Designing a minibinder against ClpS

The target is the ATP-dependent Clp protease adapter protein ClpS from Rhodobacterales: MQTTQTNLMTSRLTIRAQNDGSDSDIGDQNGDTALATKPKSKTARPPMYKVMLLNDDYTPMEFVVHVLERFFGIGHSGAIELMLTVHKKGLAVVGVFSHEIAETKVMQVMECARQHEHPLQCTMEKE

The starting binder has 72 residues: NKKIIERQIINLERNISFLDFFIRSTGKPSEYKIIIENLAKFLKKIEKNKKNSPKIKKLKKILKRLKKIIKQ

Predicted starting complex, target first:
């Protein structure tokens, strides 16, 4: 029997499709124009996503603090402050991540809460 | 149904106990007024489904004491 940490979908990604972005390196002489190097000036940052916890009066406060420490790396006193914000305001942003990481964080929190039979909800939305 | 209500009472007890210890260790009890009021409303909601529980009576006493502390 093997305790495999089944990972990993490594085999589907070997894509080097970096589009554009590499300029020709042609030195300009003065003056012109050149447009030489067209910058693709849309340096688009990847979209980022807020991960949020929603309040409910059933989930133990200590569990919310633990979730913040374990899955979001927040120190103990900051986790308490965020947990209290969730209770005071109904929700709080607990981290901002790229799309794939935010999805992973939401899934981890929801699975942990369900495993402990807590109704805690975690969502994400584009920043 | 009854197991859901008992779980709610246990979790509420954990929340009230956590706040009680936390308020005693901080010097700013008034910051928790909204949370204590929300827990008290939630306790009243649960009490409608399980009246005369000794645990609910104990929790009501603790919340009353916390409310006095945060009113100054």
């Amino acid at each position: 029997m093997q305790t495999t940490q089944t990972n990993l979908m490594t085999s589907r990604l070997t894509i080097r499709a970096q589009n554009d972005g590499s300029d020709s390196d042609i030195g300009d002489q003065n003056g012109d124009t050149a447009l030489a190097t067209k910058p693709k000036s849309k340096t688009a940052r990847p979209p980022m996503y807020k991960v949020m916890l929603l309040n409910d009066d059933y989930t133990p406060m200590e569990f919310v603090v633990h979730v913040l420490e374990r899955f979001f790396g927040i120190g103990h006193s900051g986790a308490i402050e965020l947990m209290l914000t969730v209770h005071k305001k109904g929700l709080a942003v607990v981290g901002v991540f790229s799309h794939e990481i935010a999805e992973t964080k939401v899934m981890q929190v929801m699975e942990c809460a369900r495993q402990h039979e807590h109704p805690l909800q975690c969502t994400m939305e584009k920043e | 149904n009854k197991k859901i209500i008992e779980r709610q009472i246990i979790n509420l007890e954990r929340n009230i106990s956590f706040l009680d210890f936390f308020i005693r260790s901080t010097g700013k009890p008034s910051e928790y007024k909204i949370i204590i009021e929300n827990l008290a409303k939630f306790l009243k909601k649960i009490e409608k489904n399980k009246k005369n529980s000794p645990k609910i009576k104990k929790l009501k006493k603790i919340l009353k004491r916390l409310k006095k502390i945060i009113k100054q």

The site on the target combines helical residues (M61, E62, I80, M83, L84, H87 and K88) with loop residues (D57, Y58, T59, P60, E117 and H118). The binder meets it with two helices. Every structure and outcome here comes from computation, and none from measurement. Each variant is made from the best design so far, called the reference, and compared with it. All replacements are in the binder.

1. Binder N11, in the first helix, hydrogen-bonds to the backbone of target Y58 and rests against P60. What would you expect N11->K to do to the strength of binding? It is predicted to weaken it greatly, and the starting design remains the reference. The model cannot place this variant on the target with confidence. A long, charged lysine may fit poorly where a short, neutral amide lies close to the target's backbone.

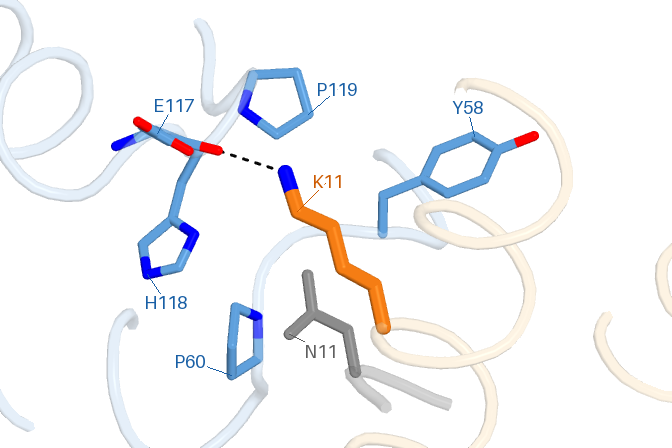
N11->K is shown near target Y58, P60, E117 and H118, with the old side chain gray, the new one orange and the target's residues blue, as in all the close-ups. Throughout, dashed lines are the polar contacts of just the one model drawn; the discussion ignores those that don't recur across predictions.

2. Also in the first helix, F18 lies against target M61, E62 and M83, while F22 touches I80. Does F18->I + F22->G undermine what the reference does well? Yes, predicted binding falls sharply, and the pair is dropped. No reliable bound arrangement emerges. Losing both rings probably uncovers a hydrophobic patch, and glycine may loosen the helix, but the two effects cannot be separated.

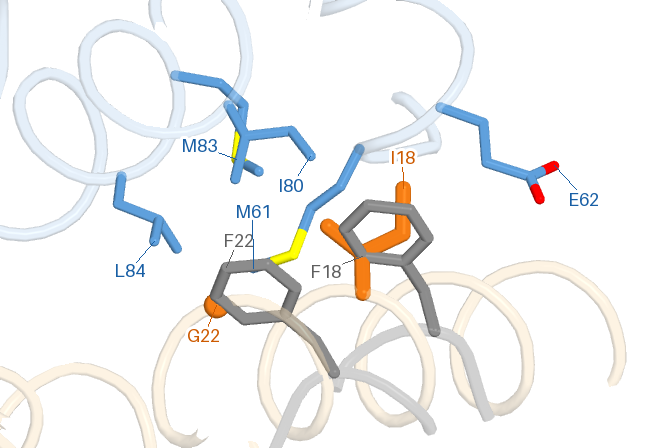
F18->I + F22->G is shown with target M61, E62, I80, M83 and L84.

3. L39, in the second helix, only grazes target M61. Imagine a binder that differs from the reference only by L39->F: how would its affinity compare? Its predicted affinity is higher, and it becomes the reference. F39 sits against both M61 and H87 of the target, and binder E31 gains a salt bridge to target K88. The larger ring seems to fill space that leucine leaves open.

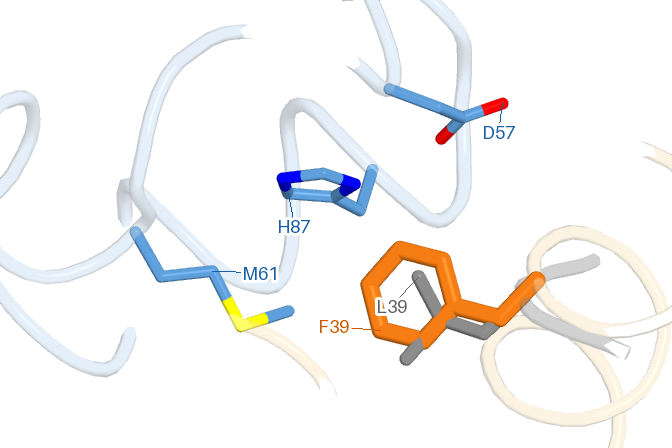
L39->F is shown with target D57, M61 and H87.

4. With F39 in place, binder N11 still touches target P60 and hydrogen-bonds to the Y58 backbone. Is N11->K bad news for binding in this setting? Yes, very bad news by prediction, and the reference stands. Again the variant finds no dependable position on the target. Better packing on the second helix apparently cannot make up for lysine here.

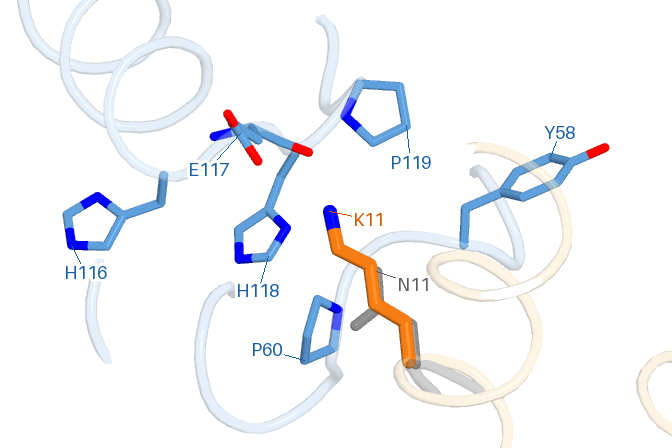
N11->K is shown with the variant laid onto the earlier design's pose, near target Y58, P60, E117 and H118.

5. R7, early in the first helix, forms a salt bridge with target E117. What, if anything, should R7->K do to binding? Probably nothing: the prediction is about the same, and arginine stays. K7 makes the same salt bridge, although the one between binder E31 and target K88 disappears. Either positive side chain seems able to reach E117.

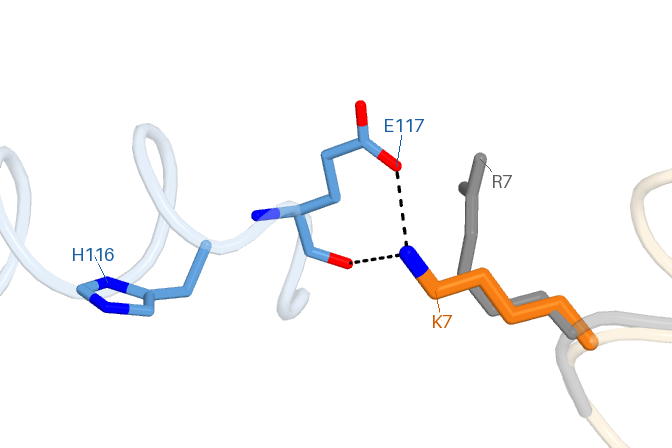
R7->K is shown with target H116 and E117.

6. Binder N11 meets the target's Y58 backbone and P60, while I34, in the second helix, just brushes target K88. Does N11->E + I34->M undercut the reference? Yes, modelled binding is far weaker, and neither replacement is kept. E11 touches Y58 and P60 without the hydrogen bond, M34 remains marginal, and the bridge from binder E31 to K88 is lost. Glutamate, like lysine, is longer than asparagine and charged, which makes position 11 the likelier cause, though M34 may contribute.

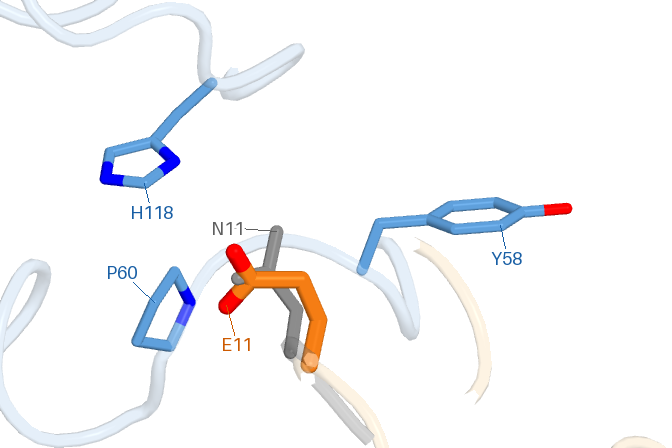
N11->E is shown with target Y58, P60 and H118.

7. E31, in the second helix, forms a salt bridge with target K88. How would the affinity of a binder differing only by E31->A compare? It is computed to be lower, so glutamate stays. A31 hardly reaches K88. The lost charge attraction is a plausible reason, although the R7->K variant also lacks this bridge at no evident cost.

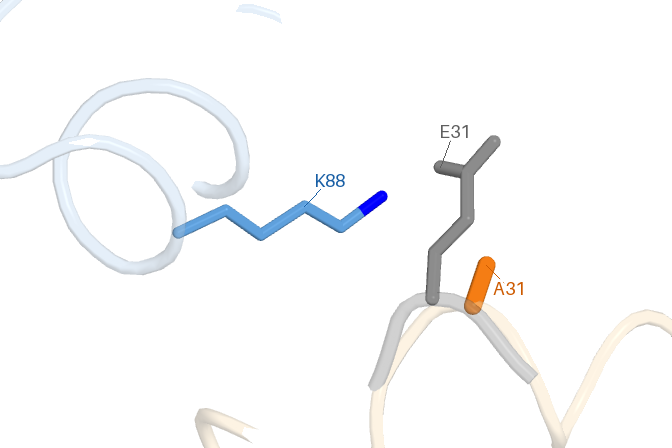
E31->A is shown beside target K88, with the old binder laid onto the new pose.

8. Binder R7 pairs with target E117, and F42, in the second helix, leans on target D57 and Y58. Is R7->F + F42->M bad news for binding? It is neither good nor bad in the prediction, and the reference is unchanged. F7 lies against E117 without a salt bridge, and M42 keeps both of the old ring's partners. This suggests that the charge at 7 is dispensable and that another bulky nonpolar residue can serve at 42, though a gain at one could mask a loss at the other.

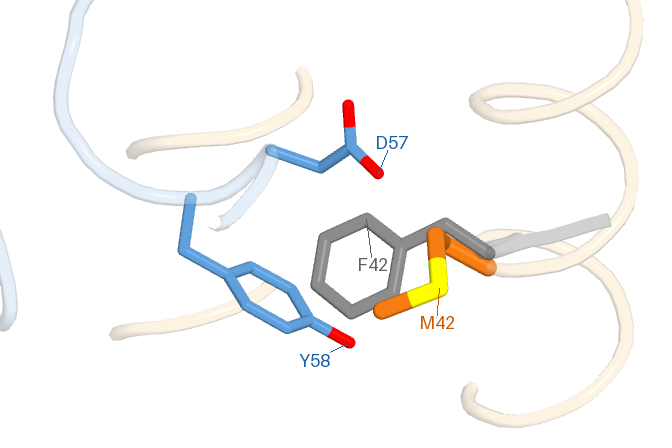
F42->M is shown with target D57 and Y58.

9. In the reference, F42 still covers target D57 and Y58. What would you expect from F42->Q? It is predicted to weaken binding, and it is set aside. Q42 keeps D57 but loses Y58, and two salt bridges vanish, binder R14 to target E62 and binder E31 to target K88. Glutamine is about as long as methionine, so its polarity probably makes it a poorer partner for the tyrosine ring.

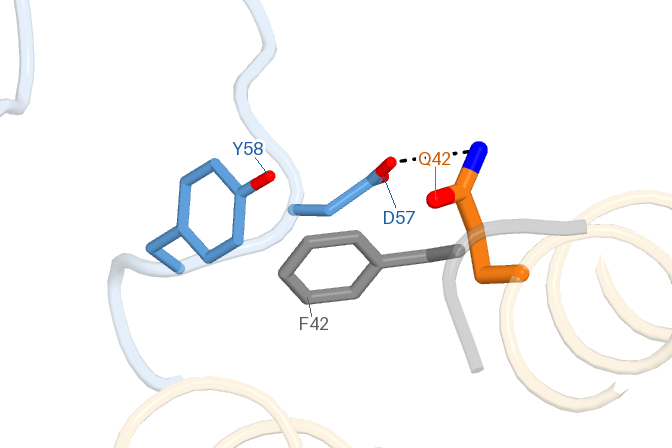
F42->Q is shown with target D57 and Y58.

10. R14, in the first helix, runs along target P60 and forms a salt bridge with E62. Does R14->Y undermine the reference's hold? Yes, the computed binding is weaker, and arginine is retained. Y14 makes no lasting contact with the target. A stiff, uncharged ring presumably cannot both follow the proline and pair with the glutamate as a flexible arginine does.

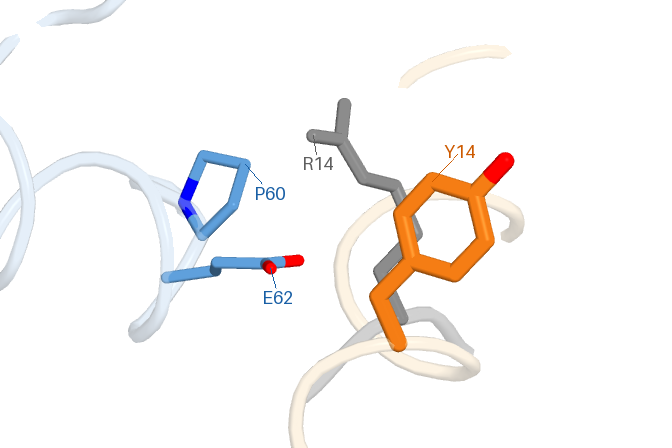
R14->Y is shown with target P60 and E62.

11. Binder F22 rests on target I80 and L84 in the current reference. Picture the same binder with only F22->L: how would its affinity compare? The predicted affinity is higher, and this variant becomes the reference. L22 touches the same two residues, so the contacts alone do not explain the gain. A branched aliphatic side chain may simply nestle against them better than a flat ring.

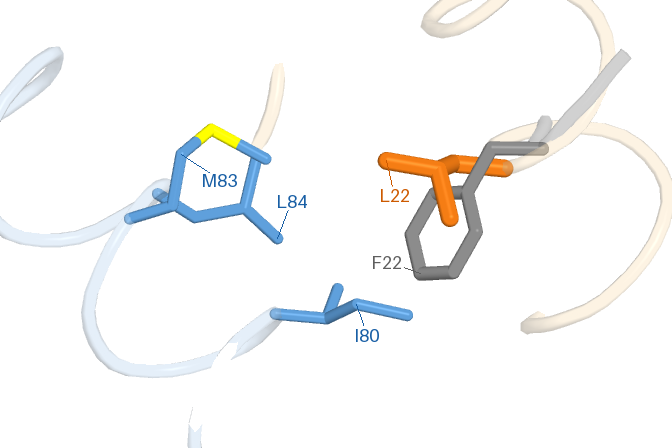
F22->L is shown with target I80, M83 and L84.

12. N38, in the second helix, makes only glancing contact with target D57 and H87. Is N38->D bad news for binding? Yes, the predicted loss is large, and asparagine stays. D38 has no stable contact with the target. Binder I35 shifts from target K88 toward M61, and binder N15 loses a hydrogen bond to the target's T59 backbone. Since the shape hardly changes, repulsion between the new negative charge and D57 is a likely cause.

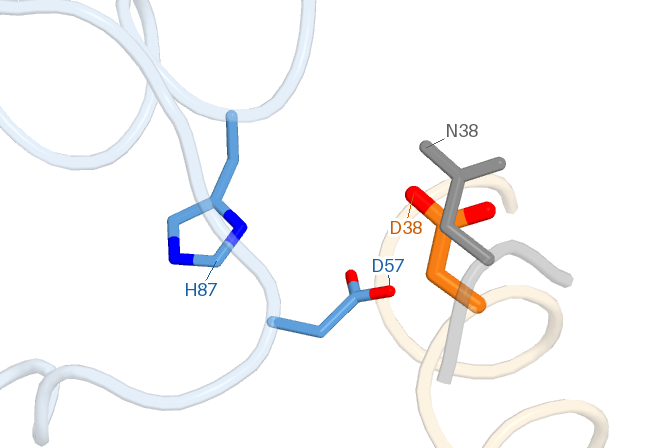
N38->D is shown with target D57 and H87.

13. Binder F18 contacts target M61, E62 and M83, while I35, in the second helix, contacts target L84, H87 and K88. What should F18->H + I35->V do to binding? It is expected to weaken it severely, and both replacements are discarded. The model settles on no trustworthy complex. A more polar ring and a shorter side chain probably thin the hydrophobic contact on both helices, but neither can be blamed alone.

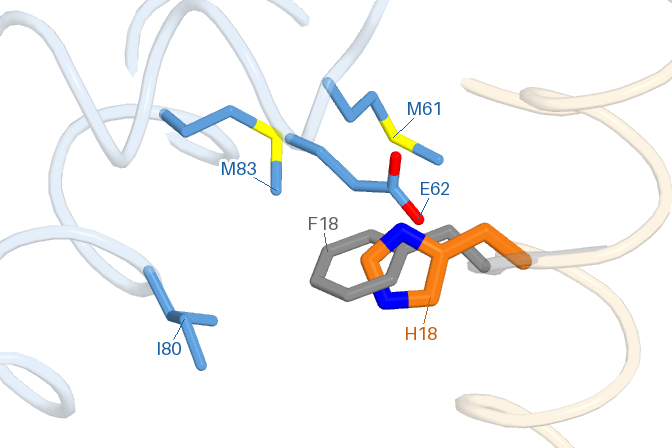
F18->H is shown with target M61, E62, I80 and M83.

14. L19, in the first helix, scarcely touches target M61, and binder I34 scarcely touches target K88. Does L19->F + I34->V undermine what already works? Yes, heavily so in the prediction, and the reference holds. F19 reaches M61 and L84 and V34 stays peripheral, but binder F39 loses target H87. The added ring may crowd a region that is already filled, although valine, which favors helices only weakly, could share responsibility.

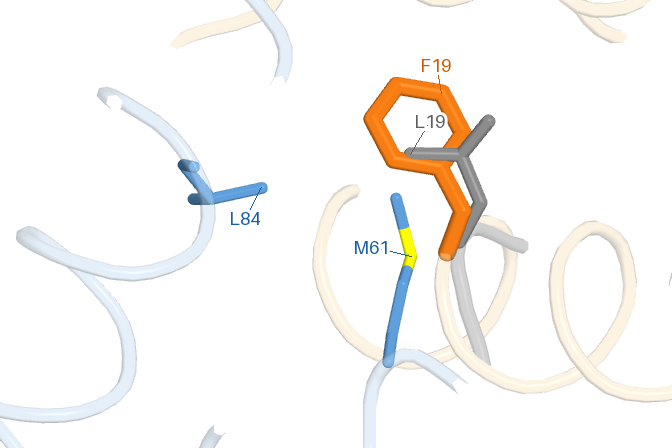
L19->F is shown with target M61 and L84.

15. Binder L22 sits against target I80 and L84. Suppose the only difference were L22->A: how would affinity compare? Modelled affinity is far lower, so leucine stays. A22 keeps no consistent contact with the target. With leucine ahead of phenylalanine and alanine far behind leucine, the position appears to favor a medium-sized hydrophobic side chain that can still reach the target.

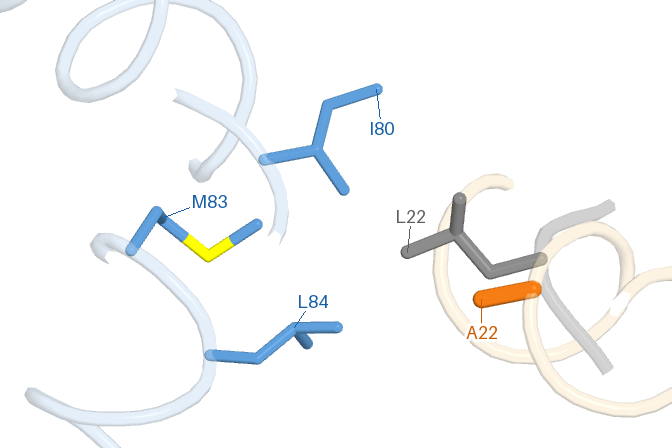
L22->A is shown with target I80, M83 and L84.

16. N15, in the first helix, touches target P60 and M61 and hydrogen-bonds to the backbones of T59 and M61. Y32, in the second, lies on target L84. Is N15->D + Y32->F bad news for binding? No, it is predicted to be good news, and the pair is carried forward. D15 keeps these contacts except the T59 bond, and F32 stays on L84. Binder F18 trades target M83 for I80, while binder N11 loses its Y58 hydrogen bond and R14 leaves P60. These shifts do not clearly explain the gain. Aspartate may accept the M61 bond more strongly, or phenylalanine may suit L84 better, but neither is tested alone.

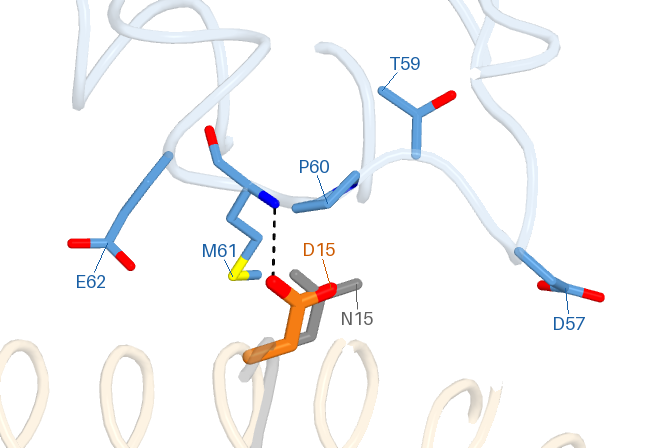
N15->D is shown with target D57, T59, P60, M61 and E62.

The best design overall carries N15->D + F22->L + Y32->F + L39->F. It is predicted to bind far better than the starting design, with a confidently modelled interface. Its sequence is: NKKIIERQIINLERDISFLDFLIRSTGKPSEFKIIIENFAKFLKKIEKNKKNSPKIKKLKKILKRLKKIIKQ

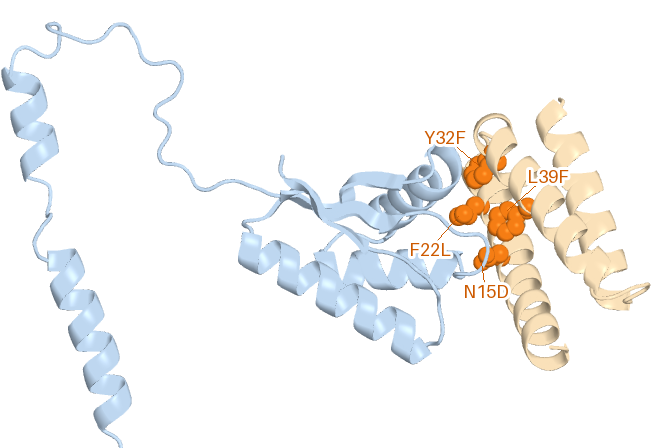
The whole final complex is shown with the target pale blue, the binder pale orange and the side chains that differ from the start as orange spheres.

The predictions favor a binder that covers the target's M61, I80, L84 and H87 with well-fitted hydrophobic side chains. Phenylalanine at binder 39 and leucine at 22 have the clearest support, since each improves the prediction alone. F18, F32 and I35 complete that surface, though they are only ever varied in pairs. Against target D57 and Y58, position 42 appears to want a bulky nonpolar residue, phenylalanine or perhaps methionine.

Along the target's Y58 to M61 stretch, the predictions favor short polar side chains: asparagine at binder 11, beside P60, and aspartate or asparagine at 15, bonded to the M61 backbone. They also favor arginine at 14 opposite target E62 and, less certainly, glutamate at 31 near target K88. Position 7 seems tolerant.

The predictions argue against long charged residues at binder 11, a negative charge at 38 near target D57, tyrosine at 14, a tiny side chain at 22 and glutamine at 42. Paired variants also counsel caution about giving up the phenylalanine at 18 or adding bulk at 19.